Substitutions in a minibinder against a DUF2793 domain-containing protein

The target is a DUF2793 domain-containing protein.

Target sequence: MERIQTLRNLKELLQANFEDNEAVLAQCGQTRLVQLKAYLLEANHSVGEIGCPSGSWSRLDATGWYINRGGQSPGTFFLDATRKRVWILYTILDATEADSITDDWVRRVKGLDRCWLSRSHLLHYDGKEAWQQRGLGLKFSDGLAPDEEAGRFSLKAWYGATEKVPGLAEVLDAAKESFAIYSACWQKFREGSVALGVEWYSSGKATVNRAVDIDEVMLSISDVANRYEDALTEATGLRDDSLGAFELNFTQNIDLDAFSRTVAMGRGRMNLWLIETETEPDFRRFRGVDLHTWDRVLLDLGPDYAYLTVPGRGCVNAAPRIATIQGEDNAGRTSIYFDGVEIFG

Starting binder sequence: DEELEMQLYTAIIVLVHAAQYVYDELFEILEEYIDSDEIFEKLEETDEMDNVERFDLGEEVFDVAREDLSEEEIEEMYEELKELGLKLIDKI

A model of the two together, with the target as the first chain:
Amino acid sequence: MERIQTLRNLKELLQANFEDNEAVLAQCGQTRLVQLKAYLLEANHSVGEIGCPSGSWSRLDATGWYINRGGQSPGTFFLDATRKRVWILYTILDATEADSITDDWVRRVKGLDRCWLSRSHLLHYDGKEAWQQRGLGLKFSDGLAPDEEAGRFSLKAWYGATEKVPGLAEVLDAAKESFAIYSACWQKFREGSVALGVEWYSSGKATVNRAVDIDEVMLSISDVANRYEDALTEATGLRDDSLGAFELNFTQNIDLDAFSRTVAMGRGRMNLWLIETETEPDFRRFRGVDLHTWDRVLLDLGPDYAYLTVPGRGCVNAAPRIATIQGEDNAGRTSIYFDGVEIFG
Amino acid sequence: DEELEMQLYTAIIVLVHAAQYVYDELFEILEEYIDSDEIFEKLEETDEMDNVERFDLGEEVFDVAREDLSEEEIEEMYEELKELGLKLIDKI
Repeated sequence: MERIQTLRNLKELLQANFEDNEAVLAQCGQTRLVQLKAYLLEANHSVGEIGCPSGSWSRLDATGWYINRGGQSPGTFFLDATRKRVWILYTILDATEADSITDDWVRRVKGLDRCWLSRSHLLHYDGKEAWQQRGLGLKFSDGLAPDEEAGRFSLKAWYGATEKVPGLAEVLDAAKESFAIYSACWQKFREGSVALGVEWYSSGKATVNRAVDIDEVMLSISDVANRYEDALTEATGLRDDSLGAFELNFTQNIDLDAFSRTVAMGRGRMNLWLIETETEPDFRRFRGVDLHTWDRVLLDLGPDYAYLTVPGRGCVNAAPRIATIQGEDNAGRTSIYFDGVEIFG
Repeated sequence: DEELEMQLYTAIIVLVHAAQYVYDELFEILEEYIDSDEIFEKLEETDEMDNVERFDLGEEVFDVAREDLSEEEIEEMYEELKELGLKLIDKI
């Protein structure tokens, strides 16, 4: 693999990859053909301070793009850091390896988080010309449900045109109302055939399962990244202008004791360490640390709501992180408000 | 009790990571449970460590402390660290 030195070179490589070209992958030092993946990341520091998940970053000729050099998987990670707060990590590495490397990177690095995609973000393409939803993933873990022995649920559905199957739209709508959406699969059509297929996950991961044009892929992924960055900017501004809190509203009651135990252990995807300072049958008050940024947070928690305060220079990304994880662990929807304004919606 | 051990582990990780804000109080608590000059020397240098080094030190502190603690001592140490955690939260 010689000389990916510019964004144009990178796009040419990725474009050839869509054409199923093992010879191109061999030239780039890759041992097998894999789907392009993207991870939306929330960054609180510069590229230099955050570092690289494998090896070191080498800047591409274009501003704000990088490729990894050296390390265990050289030349397989490509960073779009052209946005201040939301980066896109692209990779052609195998999914198991890519997920593992990215998970370790986010866990180890202060100031790096995922973009936790709301229902609205997962459904970003709804109503846009030529886009059709073709899949839905629902997941429930009973970790925060009031009955911890209630069970587990997972449904992944793939489907065609819903208007041609009696009752299908009603089934899908009922499922979306009852459960957190874990993933959504979208296809963009051109002249009757699929031009782009992408599956988005609540963790900010996208898998490109079909494509014909790398520019269209990057634009479609960037649209979601831009929307998330706009939400981060709005939330930060509201927090900076007011003494209020983010109000999280849950459609299903949660087990307050299970939540308290989870955040006292500082483990799992919530990545918070909270100390319970007030205990009532239907209320908990916490003070603690957001472990992604090591900043102070305050949390008031009831059975179907939370008030999250992110003081000072803290990162507001804790709000969508709690909302997404609670929804998945309690089979419900969570909405986020600040002063009556819905955010991350 | 696995939950209590995990709570102690996490409290140690957080307080060691941010030792610069609560060093005197953290030192007083830890010296009741840990007999290692090497660890205390490292704790004085945490503001010069990166995040990985601080995390590794926190794990070392937990491993050394856990080796000699009874279940009663785990609970006592956790309660002391939790109270110190409230002070840390006010300083960060």

All structures here are computed, and every outcome is a prediction drawn from the modelled interface rather than a measurement.

The starting binder is the first incumbent. Mutant A11I enlarges its Ala11, a helix 1 residue resting on target Trp273. Placed in the incumbent, A11I shifts predicted binding unfavorably. The mutant cannot be positioned reliably on the target, perhaps because a branched side chain finds too little room against the tryptophan. Ala11 stays.

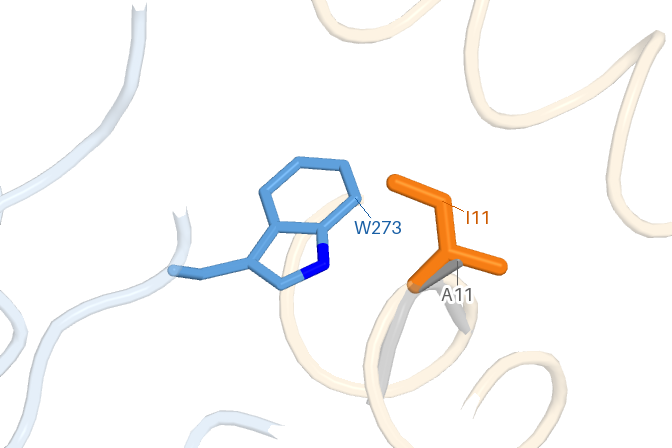
A11I laid onto the incumbent's pose near target Trp273, with the old side chain gray, the new one orange and target residues blue. In every panel, a dashed line is a polar contact in that particular model; a bond that most other predictions lack is treated as absent in the text.

V14F changes a helix 1 valine that touches target Trp273 and Trp294. Following V14F, predicted binding is reduced. The phenylalanine keeps both tryptophans and reaches target Val289, but the binder moves. Its Asp50 gains a salt bridge to target Arg108, while its Glu3, Met6 and Gln7 each lose contacts. The ring probably fits only by displacing helix 1, and Val14 stays.

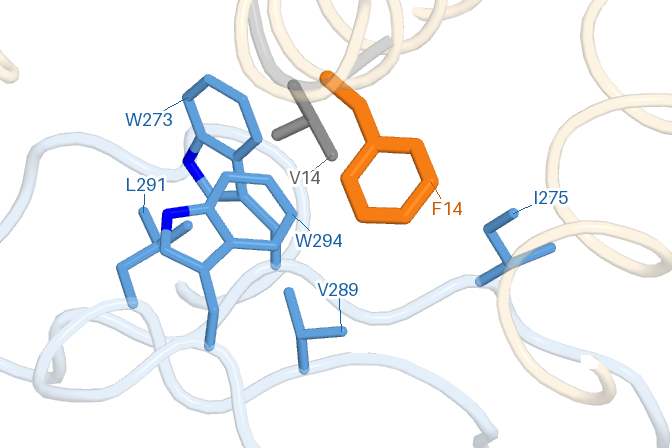
V14F with target Trp273, Ile275, Val289, Leu291 and Trp294.

Y9K and I89S come together. Tyr9 in helix 1 lies against target Arg267, and Ile89 in helix 4 covers target Arg287, Gly288 and Arg296. Against the incumbent, the pair is predicted to bind far more weakly and is dropped. No dependable bound arrangement emerges. Lysine could repel Arg267 and serine could leave a packing gap, but the effects cannot be separated.

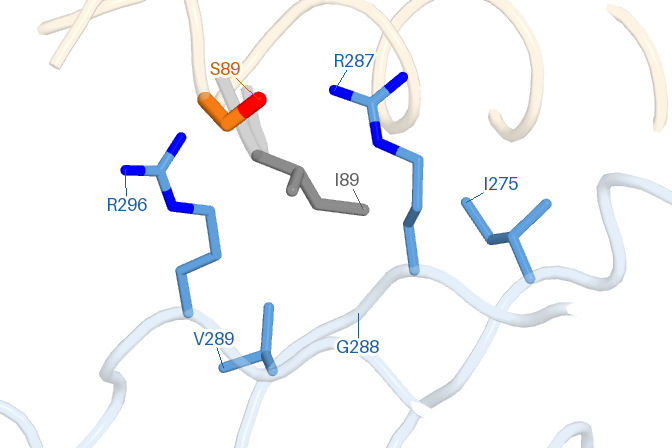
I89S laid onto the incumbent's pose, near target Arg287, Gly288 and Arg296.

L86I reshapes a helix 4 leucine in contact with target Ile275. In the incumbent, this substitution shifts modelled binding very unfavorably. The binder's placement becomes uncertain, so no new contacts explain the loss. The two residues are isomers, which suggests that shape matters here as well as hydrophobicity. Leu86 stays.

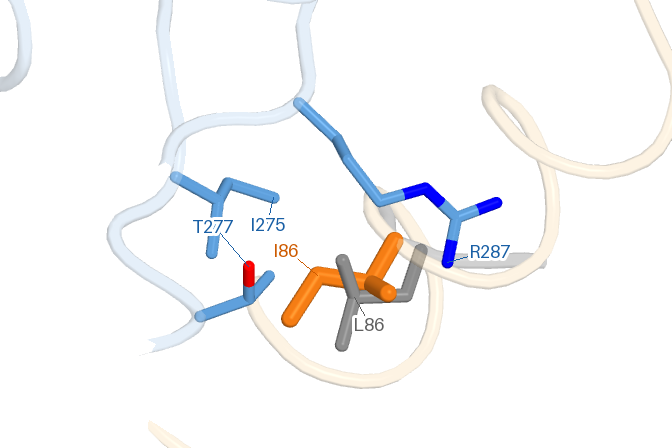
L86I laid onto the incumbent's pose, with target Ile275, Thr277 and Arg287.

E3R and A11S both alter helix 1. Binder Glu3 forms a salt bridge with target Arg261 and touches target Met265, while binder Ala11 sits on target Trp273. Following the two substitutions, predicted binding is reduced, and neither is kept. Neither new side chain holds a lasting contact. The binder shifts, bringing its Asn51 and Val52 against target Arg108 as its Met6 and Gln7 lose contacts. Arginine may be repelled by target Arg261, and serine may be too polar for the tryptophan, though the share of each is unknown.

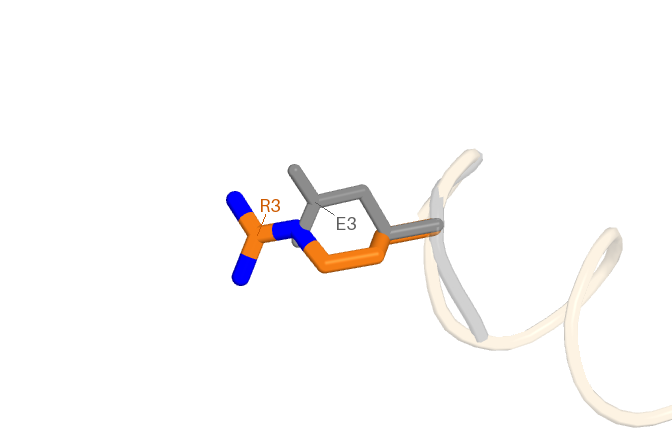
E3R, with the old binder laid onto the new pose and no target residue close enough to be drawn.

D90L replaces the helix 4 aspartate that forms a salt bridge with target Arg287. Compared with the incumbent, the mutant is predicted to be far weaker, and Asp90 is retained. The modelled complex is unreliable. Leucine cannot pair with the arginine's charge, a likely cause.

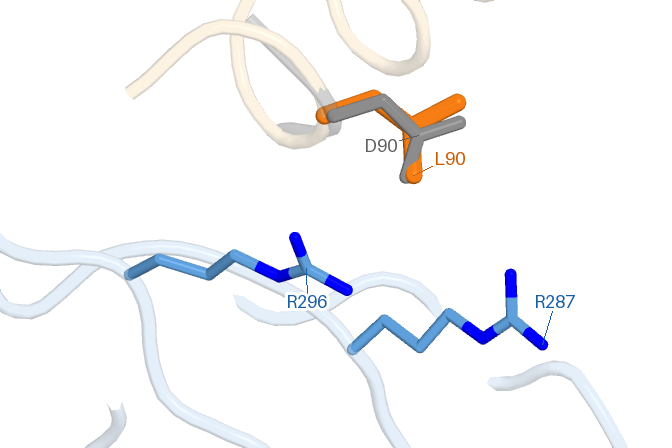
D90L with target Arg287 and Arg296.

Y9W and I89D change the binder tyrosine beside target Arg267 and the binder isoleucine lying over target Arg287, Gly288 and Arg296. Placed in the incumbent, they shift predicted binding very unfavorably and are dropped. The mutant has no trustworthy position on the target. Aspartate might seem suited to the nearby arginines, but this result and the earlier serine mutant both fit a need for nonpolar bulk at position 89. Both mutants also change position 9, so that reading is tentative.

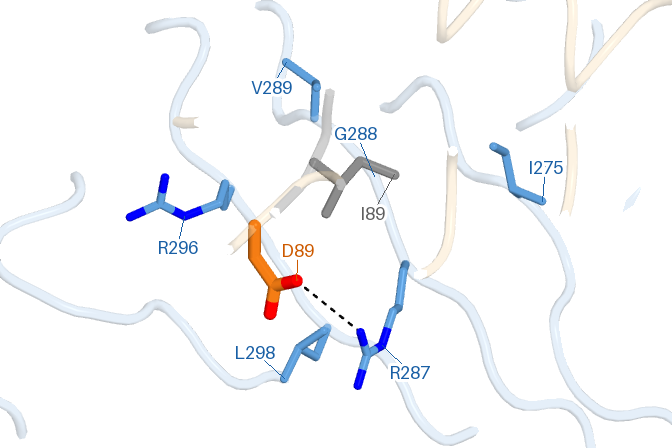
I89D with target Ile275, Arg287, Gly288 and Arg296.

T10S is paired with H17Y in helix 1. Binder Thr10 hydrogen-bonds to the backbone of target Met265 and nestles against target Met265, Gly266 and Trp273. Binder His17 touches target Trp294. After these substitutions, computed binding is reduced, and the incumbent stands. Serine keeps the hydrogen bond but loses the packing, while tyrosine still meets Trp294. The binder's Glu3 salt bridge and its Gln7 contact with target Ala264 also disappear. The missing threonine methyl is a plausible cause, although the tyrosine could contribute.

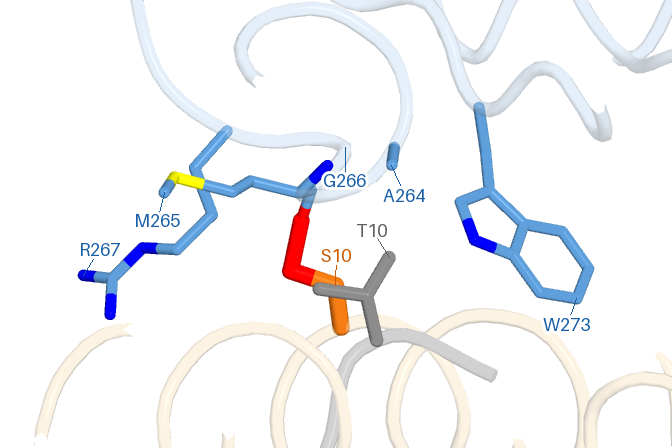
T10S with target Ala264, Met265, Gly266, Arg267 and Trp273.

N51V replaces a helix 3 asparagine that leans on target Lys110. Against the incumbent, its predicted binding is roughly equivalent. The valine only grazes target Arg108, which suggests that the lysine contact contributes little in this design. Asn51 stays.

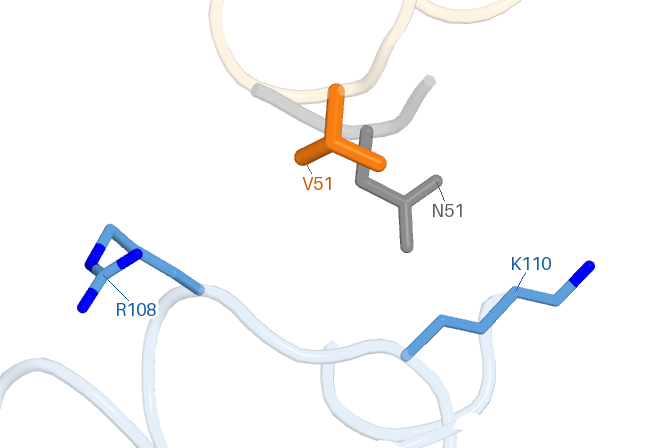
N51V with target Arg108 and Lys110.

L86D puts a charge in place of the binder leucine that meets target Ile275. In the incumbent, it moves predicted binding sharply in the unfavorable direction, and Leu86 is retained. No reliable complex is obtained. Aspartate is probably costly to bury against a hydrocarbon side chain. Together with L86I, this suggests that the site needs both the shape and the nonpolar character of leucine.

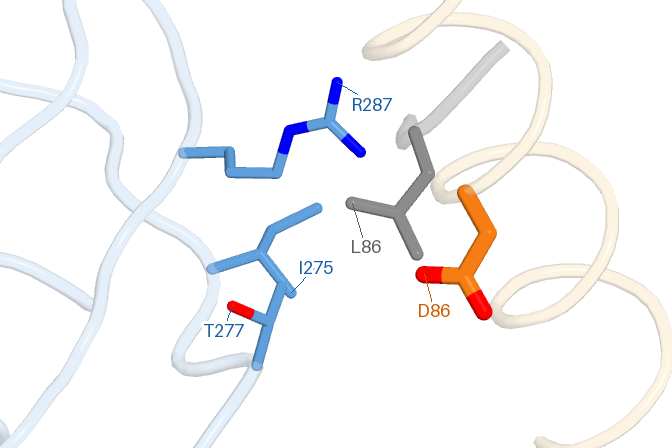
L86D with target Ile275, Thr277 and Arg287.

T10I arrives with I92F. Binder Thr10 supplies a hydrogen bond to the target backbone and packing around target Met265, Gly266 and Trp273. Ile92, at the binder's end, only brushes target Val289, Trp294 and Arg296. Following the pair, modelled binding is greatly reduced, and both are discarded. The bound arrangement is too uncertain to give contacts. Isoleucine lacks the hydroxyl for the hydrogen bond, and phenylalanine might crowd the target, but this mutant isolates neither effect.

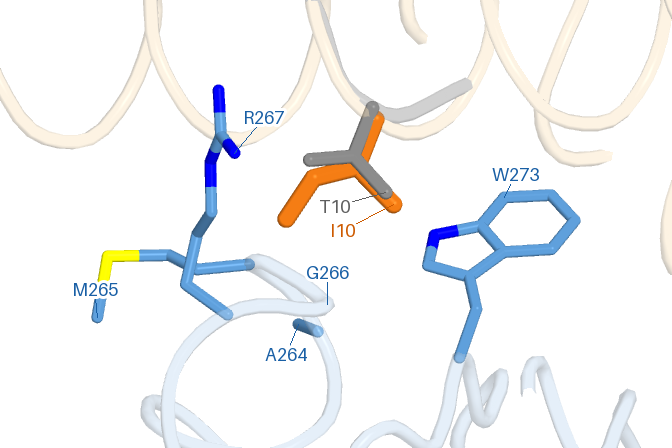
T10I laid onto the incumbent's pose, near target Met265, Gly266 and Trp273.

E3I and F55V fall on different helices. Glu3 in helix 1 pairs with target Arg261 and touches target Met265, whereas Phe55 in helix 3 has no consistent target contact. Compared with the incumbent, this mutant is predicted to bind far more strongly, and both substitutions are carried forward. Ile3 lies against Arg261 without the salt bridge, and Val55 meets target Trp294. Binder Asn51 gains hydrogen bonds to that tryptophan and to the backbone of target Arg108, and binder Thr10 switches its backbone partner from target Met265 to Gly266. The smaller valine may let helix 3 settle closer, while isoleucine may suit the hydrocarbon stem of the arginine. Neither can be credited alone.

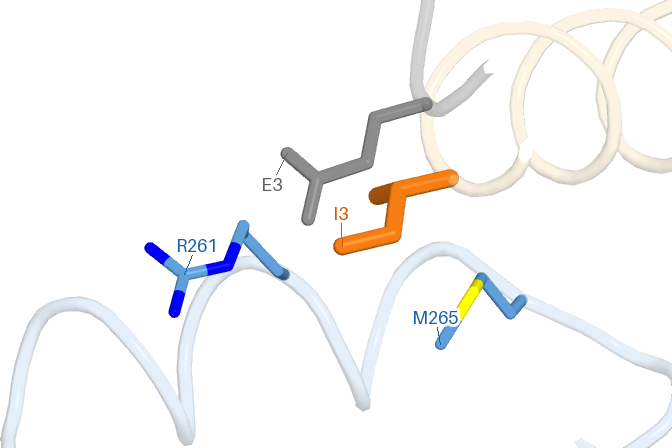
E3I with target Arg261 and Met265.

A18G removes the methyl of a helix 1 alanine that makes no lasting contact with the target. Placed in the new incumbent, A18G shifts predicted binding favorably and is kept. Glycine makes no lasting contact either. Elsewhere, binder Ile3 and Gln7 gain contact with target Met265, and the Thr10 hydrogen bond returns to that residue. Binder Ile3 leaves target Arg261, and binder Ile13 leaves target Trp294. A small adjustment of helix 1 is possible, but the contacts do not clearly explain the gain.

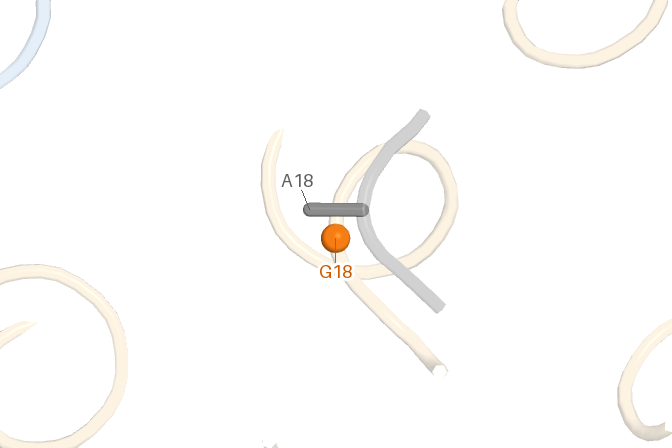
A18G, with no target residue close enough to be drawn.

Y9D replaces the helix 1 tyrosine, which in this incumbent only skims target Arg267. Following Y9D, predicted binding is enhanced, and the mutant becomes the incumbent. Asp9 lies against Arg267 and forms a salt bridge with it. Binder Ile3 regains target Arg261, binder Val55 gains contact with target Trp294, and binder Thr10 again bonds to target Gly266, while the binder's Met6 and Gln7 lose some packing. Charge pairing is the likely benefit. The earlier lysine and tryptophan could not provide it, although each came with a change at position 89.

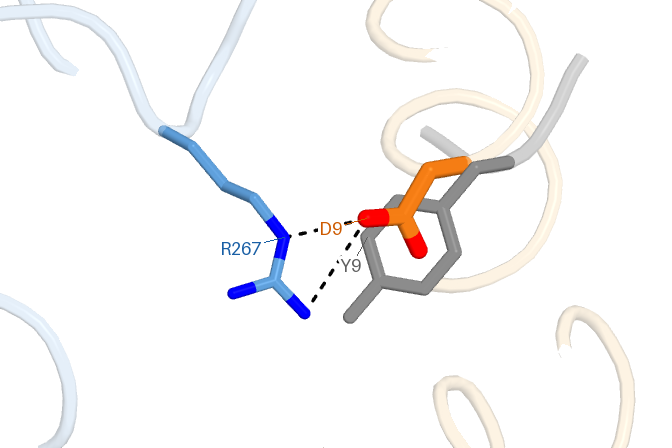
Y9D with target Arg267.

V55I adds a carbon to the helix 3 valine resting on target Trp294. Against the incumbent, modelled binding is about equivalent, so Val55 stays. Isoleucine keeps the tryptophan contact, while a salt bridge between binder Glu59 and target Arg267 is lost. The position seems to accept either branched aliphatic side chain.

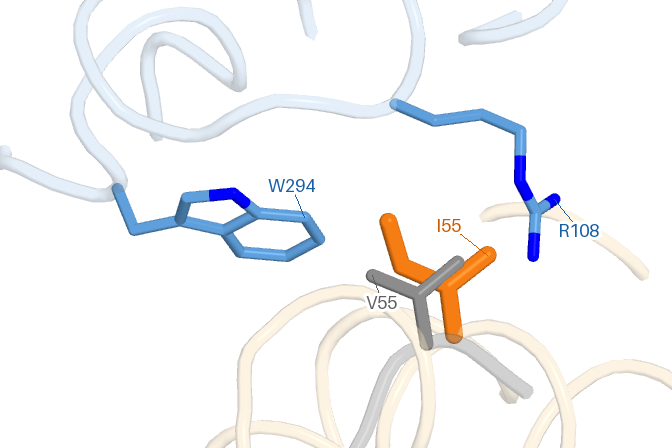
V55I with target Arg108 and Trp294.

The best design overall carries E3I, Y9D, A18G and F55V. It is predicted to bind far better than the starting binder, and its interface is modelled with confidence.

Final binder sequence: DEILEMQLDTAIIVLVHGAQYVYDELFEILEEYIDSDEIFEKLEETDEMDNVERVDLGEEVFDVAREDLSEEEIEEMYEELKELGLKLIDKI

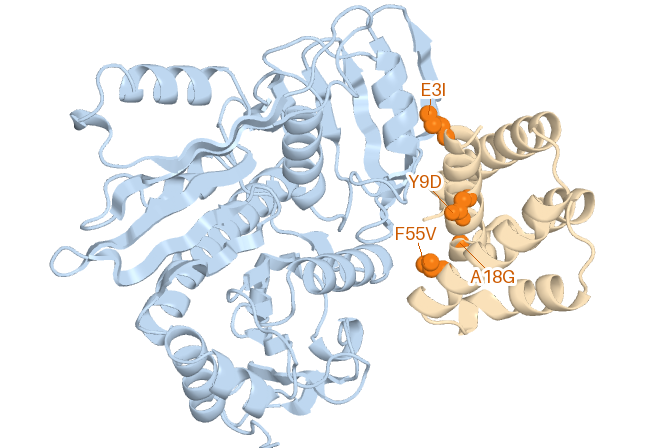
The whole final complex, with the target pale blue, the binder pale orange and the side chains that differ from the start as orange spheres.

The predictions favor a binder with compact side chains against the target's tryptophans: Ala11 on Trp273, Val14 on both Trp273 and Trp294, and valine or isoleucine at position 55 on Trp294, which binder His17 also touches. They favor threonine at binder position 10, where it both packs and hydrogen-bonds to the target backbone. Isoleucine at position 3, tested only together with Val55, covers target Arg261 and Met265. Glycine at position 18 is preferred to alanine for reasons that remain unclear. On helix 4, the favored residues are Leu86 against target Ile275 and Thr277, and Ile89 across target Arg287, Gly288 and Arg296.

Around this packing, the predictions favor acidic residues facing target arginines, most clearly binder Asp9 at Arg267 and binder Asp90 at Arg287. Binder Asp56 and Glu59 also pair with target Arg108 and Arg267 in the final model, though neither is tested by substitution. The predictions argue against extra bulk at positions 11 and 14, a reshaped or charged residue at 86, and loss of the acid at 90. With less certainty, since the evidence comes from paired substitutions, they also argue against replacing Thr10, a positive charge at 3 or 9, and a polar residue at 11 or 89.